Engineer: A tryptophan stands out at this site, set in a helix near two loops and a second helix. The target is 5-carboxymethyl-2-hydroxymuconate delta isomerase from Streptomycetaceae, and the binder is a nanobody.

Target: MPHITVDYSPQLADAFDRPGFVRELHPLVREWVASRGVCKTFFRPAAETWVDASDGQLVAFVHIAIGLLPGRPEGLKARLSEEVLRLLDKHLRPVLGREVVRSAEVRDLTASYRLRTGW

Starting nanobody: QVQLQESGGGLVQAGGSLRLSCTTSGFTSDIGQLSWFRQAPGEEREFVGAIVWRVGFTDYADSVEGRFTISRDNAKNTFYLQMNSLKTEDTAVYYCARPSNPDKYTRDPKDFGVWGQGTQVTVSS

The two are predicted to dock like this:
């Protein structure tokens, strides 16, 4: 752990500095969990998007889910989500004529979670 | 390996204040949660509060929230328990502790693998 997914509207590809975001995201998350684990981030462009009644023409989104081992207080998880959104805004250029809805959450990984590294 | 040593315990009157210290040796950047527990005679160890060292997030048991404050001094590898408005029911041996799994956040004393020796706090009426 951490296990991180980033769902995003593909129209944002040129505006979203994903390498720069990841470069800062992983140290940020490690500070909050003090983890020596493998921080993994998956960027998943959505095949089709709708935000409210709008298709993906005028409104795009980015949603970040951070999977951590359970037990952390809700206040800690909420503060981490806020810090992740602040970081996202540094790496997501405004797109003229397009609103971008941004969200983040921390999820508890289930008790079945297992990690192996190396070969 | 991290080693923990408490200090600052003593006798204090109800309504008074006391500050406990926990000094870490072998401290590294991988220290996550550090916690205070207490144990009165004949009772189990009770969670008092915790700090997530690197980010300074603090968490407290309901029985002490608003009265106790945890802080840290990175330069001295020390974290503190400031106890205000002390009550006789705060009388206990106070321990600092670190979880066995540094990736885990927990209030359960069974999940802690590193403990200090303890320091006695006695609150007289």
């Amino acid at each position: 752990m951490p296990h991180i997914t980033v769902d995003y509207s593909p129209q944002l590809a040129d505006a979203f500095d994903r390498p720069g975001f990841v470069r800062e995201l992983h140290p940020l998350v490690r500070e909050w969990v003090a983890s020596r684990g493998v921080c993994k981030t998956f960027f998943r462009p959505a095949a089709e998007t709708w935000v409210d009644a709008s298709d993906g023409q005028l409104v795009a989104f980015v949603h970040i889910a951070i999977g951590l081992l359970p037990g952390r207080p809700e206040g800690l998880k909420a503060r981490l989500s806020e810090e992740v959104l602040r970081l996202l805004d540094k790496h997501l250029r405004p797109v003229l004529g397009r609103e971008v809805v941004r969200s983040a959450e921390v999820r508890d990984l289930t008790a079945s979670y297992r990690l192996r590294t190396g070969w | 390996q991290v080693q923990l040593q408490e200090s600052g315990g003593g006798l204090v009157q109800a309504g008074g204040s006391l500050r406990l210290s926990c000094t870490t040796s072998g401290f590294t950047s991988d220290i996550g949660q550090l916690s205070w527990f207490r144990q009165a005679p004949g009772e189990e160890r009770e969670f008092v509060g915790a700090i997530v060292w690197r980010v300074g997030f603090t968490d407290y048991a309901d029985s002490v929230e608003g009265r106790f404050t945890i802080s840290r001094d990175n330069a001295k590898n020390t974290f503190y328990l400031q106890m205000n408005s002390l009550k006789t029911e705060d009388t206990a041996v106070y321990y600092c502790a670190r979880p066995s799994n540094p990736d885990k956040y927990t209030r359960d004393p069974k999940d802690f693998g590193v403990w200090g020796q303890g320091t006695q706090v006695t609150v007289s009426s």

Analyst: The structures and binding effects, however plausible, are computed rather than measured. Numbering runs sequentially along each chain, without an antibody scheme.

Engineer: The binder's T106, in CDR3, has no stable contact with the target. Does T106S weaken the interaction?

Analyst: No, the predicted interaction tightens, and T106S is carried forward. Serine, a methyl group smaller, makes no lasting contact either, so the contacts don't explain the gain.

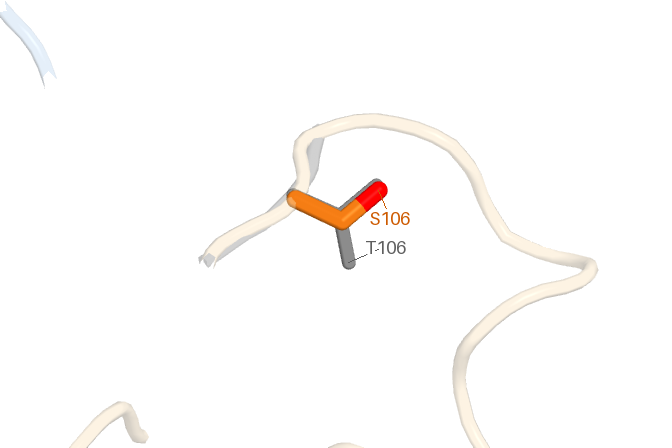
T106S, with the old side chain gray and the new one orange; target residues, blue in other close-ups, are too distant to appear. In every panel, a dashed line is a polar contact in that particular model; the text goes by what most predictions agree on, which may be fewer bonds.

Engineer: In the binder, Q33 in CDR1 and K110 in CDR3 lack stable contacts, while N101 in CDR3 grazes the target's L69. Could Q33Y, N101D and K110D give a tighter hold?

Analyst: Yes, a tighter hold is predicted, and all three join the best design so far. Y33 brushes the target's A34, and neither aspartate engages. The binder's F57 gains the target's W32, while its V52 leaves the target's L76. Added negative charge may suit this arginine-rich site, but no single replacement can take the credit.

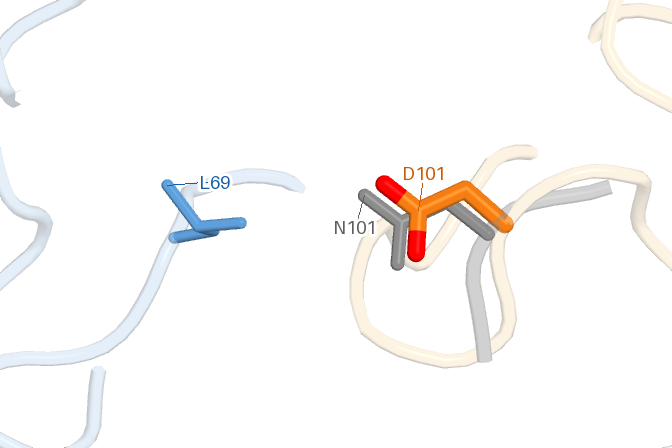
N101D beside the target's L69.

Engineer: R54 in CDR2 rests against the target's E31 and forms a salt bridge with it. Evaluate R54A: better binder, worse binder, or equivalent?

Analyst: Better binder, as modelled, so R54A stays. Alanine still meets E31, and the binder's Y33 now settles against the target's A34. Shedding a long, flexible side chain may allow a fit worth more than the salt bridge.

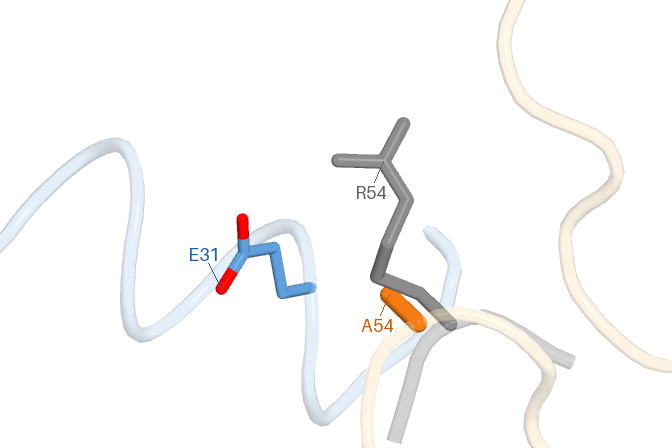
R54A with the target's E31.

Engineer: In CDR2, A54 touches the target's E31 and D59 its P73. Y105 in CDR3 lies along the target's G71, R72 and P73. Classify the A54T, D59L, Y105W mutant as affinity-enhancing, affinity-reducing, or neutral.

Analyst: Strongly affinity-reducing in the prediction, so it is dropped. All three keep their partners, and T54 adds a hydrogen bond to E31's backbone. However, the binder's Y33 loses the target's A34, and its F57 loses P73. The binder's R98 also moves away from the like-charged target R36. Extra bulk may shift the binder, though the cause isn't isolated.

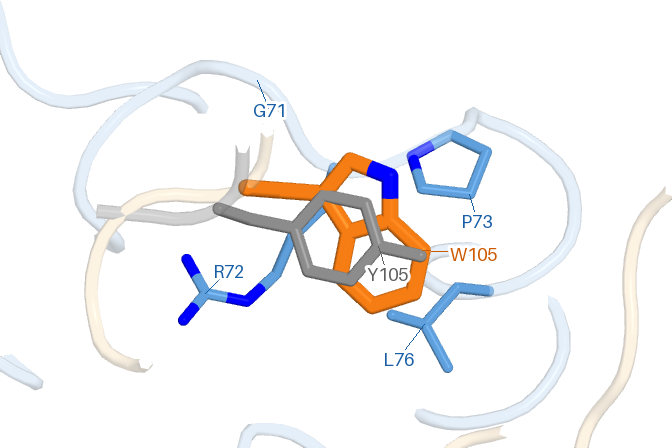
Y105W with the target's G71, R72, P73 and L76.

Engineer: G32 in CDR1 skims the target's A34, V55 in CDR2 sits against its E31 and W32, and Y105 covers its G71 to P73 loop. Do G32Y, V55W and Y105E weaken the interaction?

Analyst: Yes, they greatly weaken the predicted interaction. No reliable binding arrangement emerges, so the new contacts are unknown. Crowding by two large rings or loss of the tyrosine could be responsible.

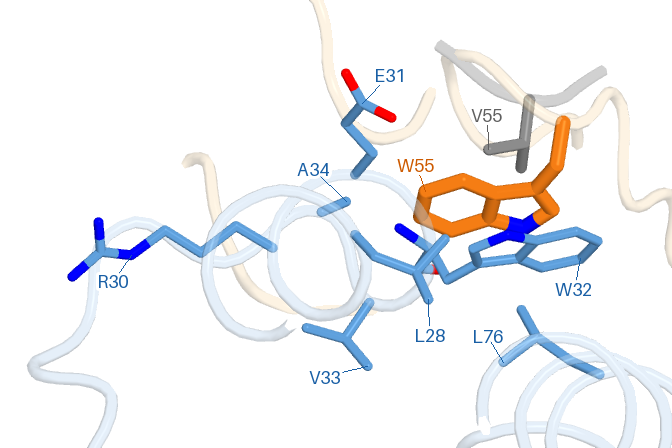
V55W laid onto the earlier design's pose, near target residues including E31, W32 and L76.

Engineer: D30 in CDR1 just reaches the target's R36, with A54 against its E31 and D59 against its P73. Could D30L, A54L and D59E tighten the hold?

Analyst: No, a far looser hold is expected, and the binder cannot be placed with confidence. Longer side chains may crowd CDR2, or losing an acid near R36 may matter.

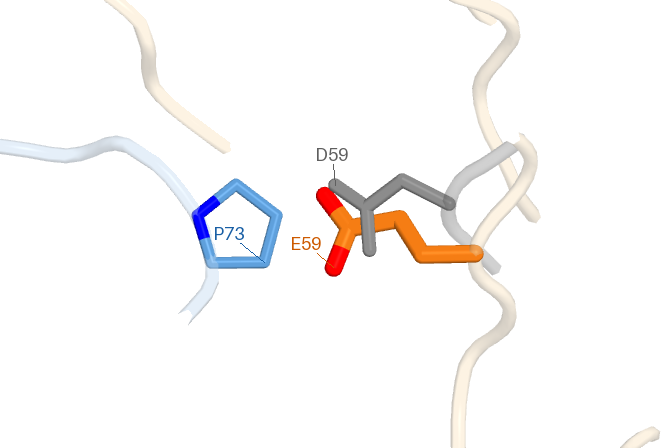
D59E beside the target's P73.

Engineer: Evaluate Y105N alone, where the tyrosine spans the target's G71, R72 and P73: better, worse, or equivalent?

Analyst: A much worse binder, by prediction. Asparagine keeps only R72, while the binder's Y33 and F57 lose the target's A34 and P73 respectively. The broad ring probably supplies a surface against the glycine and proline that a small amide cannot match.

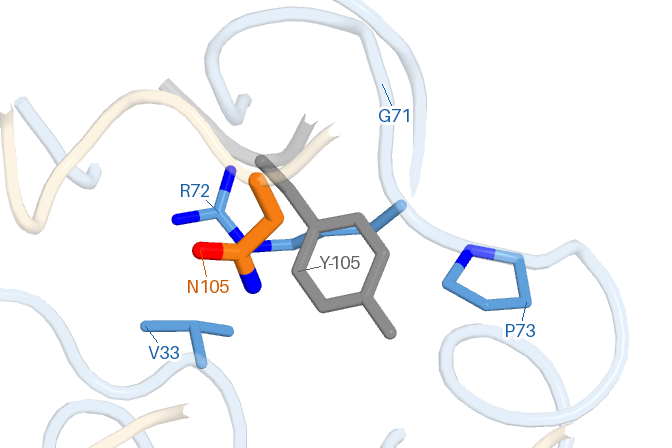
Y105N with the target's V33, G71, R72 and P73.

Engineer: V52 in CDR2 now leans on the target's W32. Is V52T affinity-enhancing, affinity-reducing, or neutral?

Analyst: It is computed to be sharply affinity-reducing. Threonine only grazes the target's W32 and L76, the binder's F57 loses W32, and its Y33 loses the target's A34. Threonine is nearly valine's shape, with a hydroxyl for one methyl, which suggests that this spot dislikes polarity.

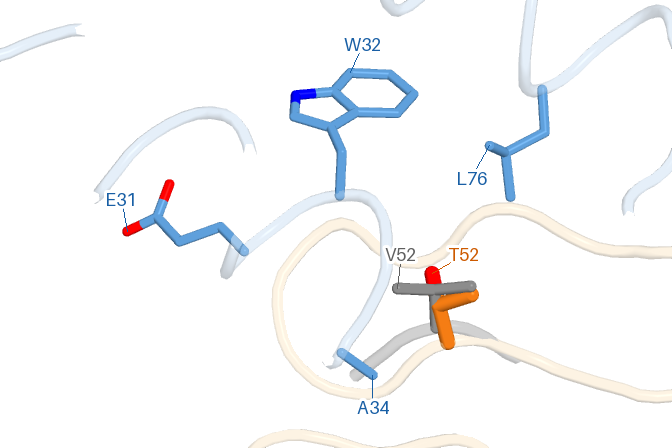
V52T among the target's E31, W32, A34 and L76.

Engineer: S29 in CDR1 has no regular partner on the target. Does S29Q weaken the interaction?

Analyst: No, the predicted interaction is essentially unaffected, and serine stays. Glutamine forms a hydrogen bond to the target's R36, perhaps only repaying the cost of displacing water and ordering two flexible side chains.

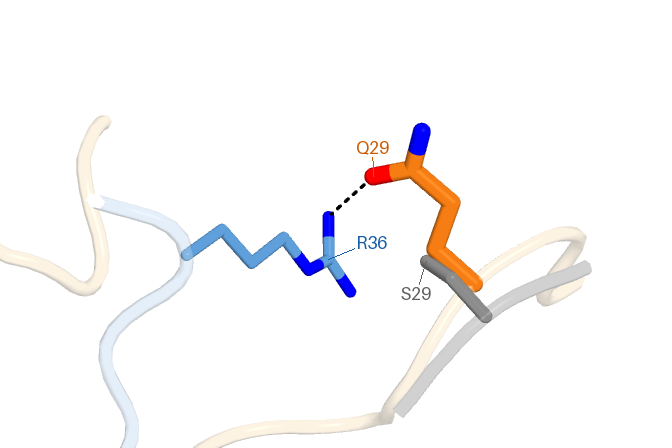
S29Q with the target's R36.

Engineer: F57 in CDR2 nestles among the target's W32, P73, G75 and L76. Could F57Y give a tighter hold?

Analyst: No, the modelled hold stays similar, so the best design so far keeps phenylalanine. Tyrosine preserves those contacts and adds a hydrogen bond to L76's backbone. The ring they share seems to do the work.

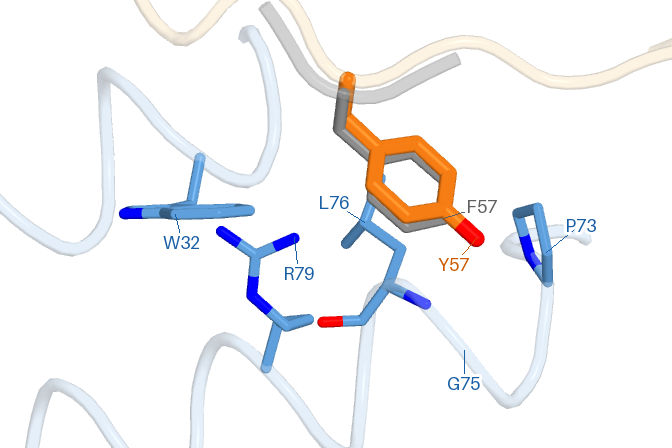
F57Y with the target's W32, P73, G75, L76 and R79.

Engineer: F57 occupies that same patch, with G32 lightly touching the target's A34 and A54 against its E31. Evaluate G32R, A54F and F57P together.

Analyst: A far worse binder is predicted, with no trustworthy placement. Proline removes the aromatic ring and constrains the backbone, while the other replacements add bulk. Any of them could spoil the fit.

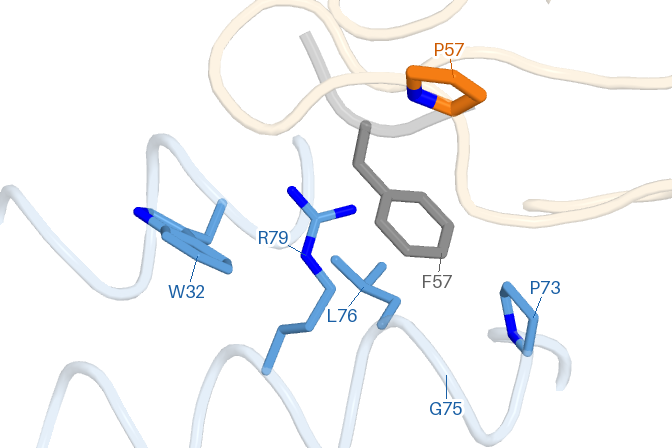
F57P with the target's W32, P73, G75, L76 and R79.

Engineer: The binder's Y33, D59 and Y105 meet the target's A34, P73 and G71 to P73 loop respectively. How would you classify the Y33V, D59E, Y105D mutant?

Analyst: Heavily affinity-reducing, as computed, and its position is too uncertain to read contacts from. Losing the ring at 105 is a plausible cause, given Y105N, but the others may contribute.

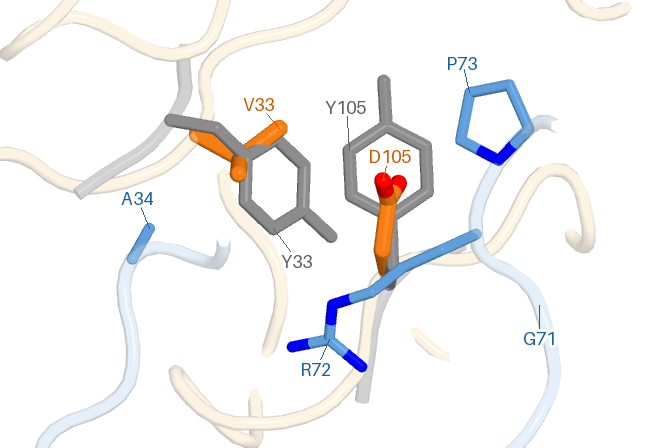
Y105D and Y33V with the target's A34, G71, R72 and P73.

Engineer: Y105H changes the ring that lies along the target's G71, R72 and P73. Does it weaken the interaction?

Analyst: Yes, the predicted interaction is much weaker. Histidine keeps R72 and hydrogen-bonds to the backbone of the target's V33, but gives up G71 and P73. The binder's Y33 also loses the target's A34. A smaller, more polar ring apparently cannot cover the loop as tyrosine does.

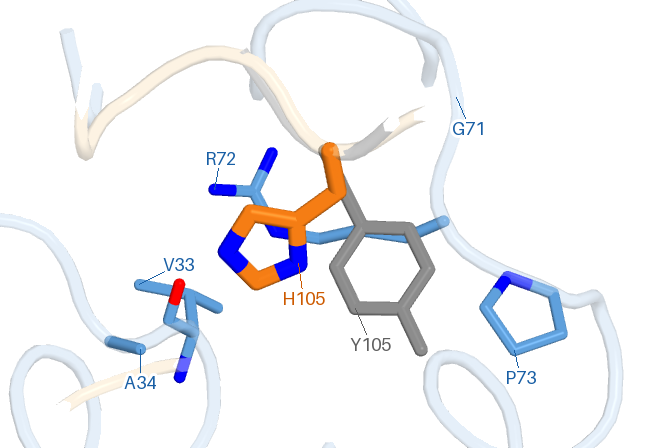
Y105H with the target's V33, A34, G71, R72 and P73.

Engineer: The binder's S29 has no stable contact, while V55 meets the target's E31 and W32, and D59 its P73. Could S29D, V55G and D59N tighten the hold?

Analyst: No, the expected hold is far looser, with no dependable bound structure. Glycine removes the side chain against W32 and may make CDR2 floppier, though its effect cannot be separated from the others.

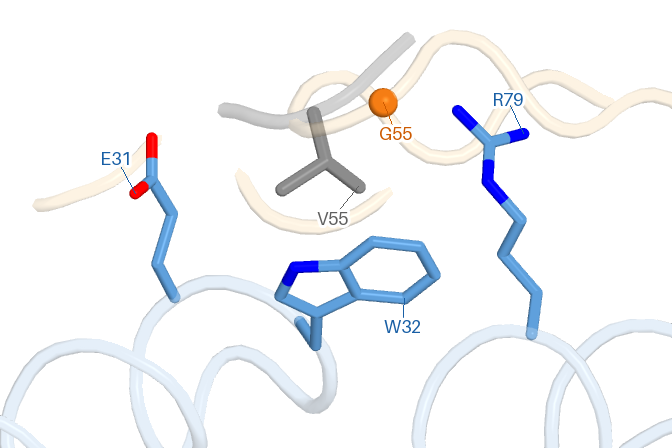
V55G with the target's E31, W32 and R79.

Engineer: D30 grazes the target's R36, D59 rests on its P73, and P102 in CDR3 brushes its V33, A34 and R72. Evaluate D30R, D59L and P102M: better, worse, or equivalent?

Analyst: Much worse, in the prediction. On the target, R30 skims E31, L59 keeps P73, and M102 makes only glancing contact with V33, A34, R36 and R72. The binder's D103 no longer nestles against the target's M1 and S35. Proline may have held CDR3 in shape, but the altered charges could matter too.

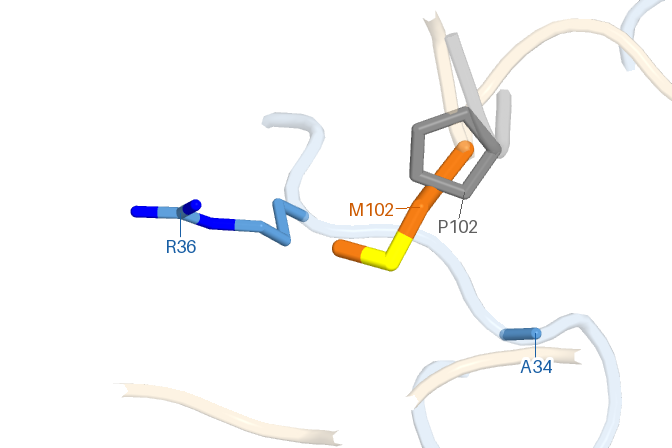
P102M with the target's A34 and R36.

Engineer: Classify V52E, which replaces the valine against the target's W32.

Analyst: Severely affinity-reducing, as modelled, and no convincing pose results. Together with V52T, this suggests that polar or charged groups are poorly tolerated here.

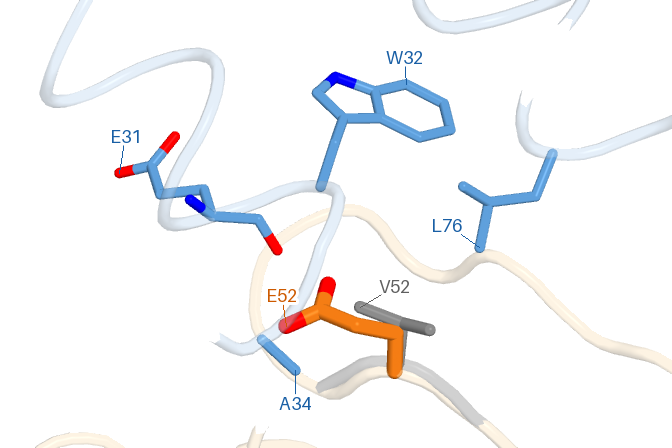
V52E laid onto the earlier design's pose, with the target's E31, W32, A34 and L76.

Engineer: Which design comes out best overall?

Analyst: The one carrying Q33Y, R54A, N101D, T106S and K110D. It is predicted to bind far better than the start, with moderate confidence in the modelled interface.

Its sequence: QVQLQESGGGLVQAGGSLRLSCTTSGFTSDIGYLSWFRQAPGEEREFVGAIVWAVGFTDYADSVEGRFTISRDNAKNTFYLQMNSLKTEDTAVYYCARPSDPDKYSRDPDDFGVWGQGTQVTVSS

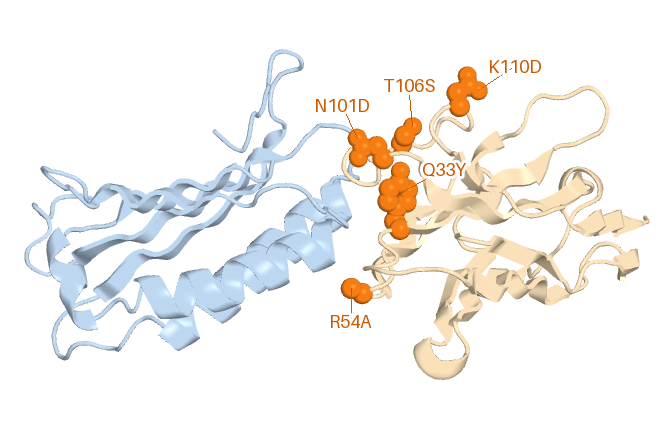
The whole final complex, with the target pale blue, the binder pale orange and the side chains that differ from the start as orange spheres.

Engineer: What does this target want from a binder?

Analyst: The predictions favor nonpolar and aromatic surfaces against the target's W32 and its G71 to P73 loop. The clearest evidence is for valine at binder position 52 and tyrosine at 105. At 57, phenylalanine and tyrosine serve about equally, and at 54 alanine beats arginine despite the lost salt bridge.

The binder's Y33, V55 and D59 also make contact, but they change only alongside other positions, so their individual needs are uncertain. Its D103, never varied, hydrogen-bonds with the target's S35, R36 and R72.

The predictions argue against polar groups at 52 and smaller polar side chains at 105, and combinations that add bulk at 32 or 54 also fare poorly. They give no reason to trade close packing for an extra hydrogen bond, since the added bonds at 29, 57 and 105 bring no overall gain.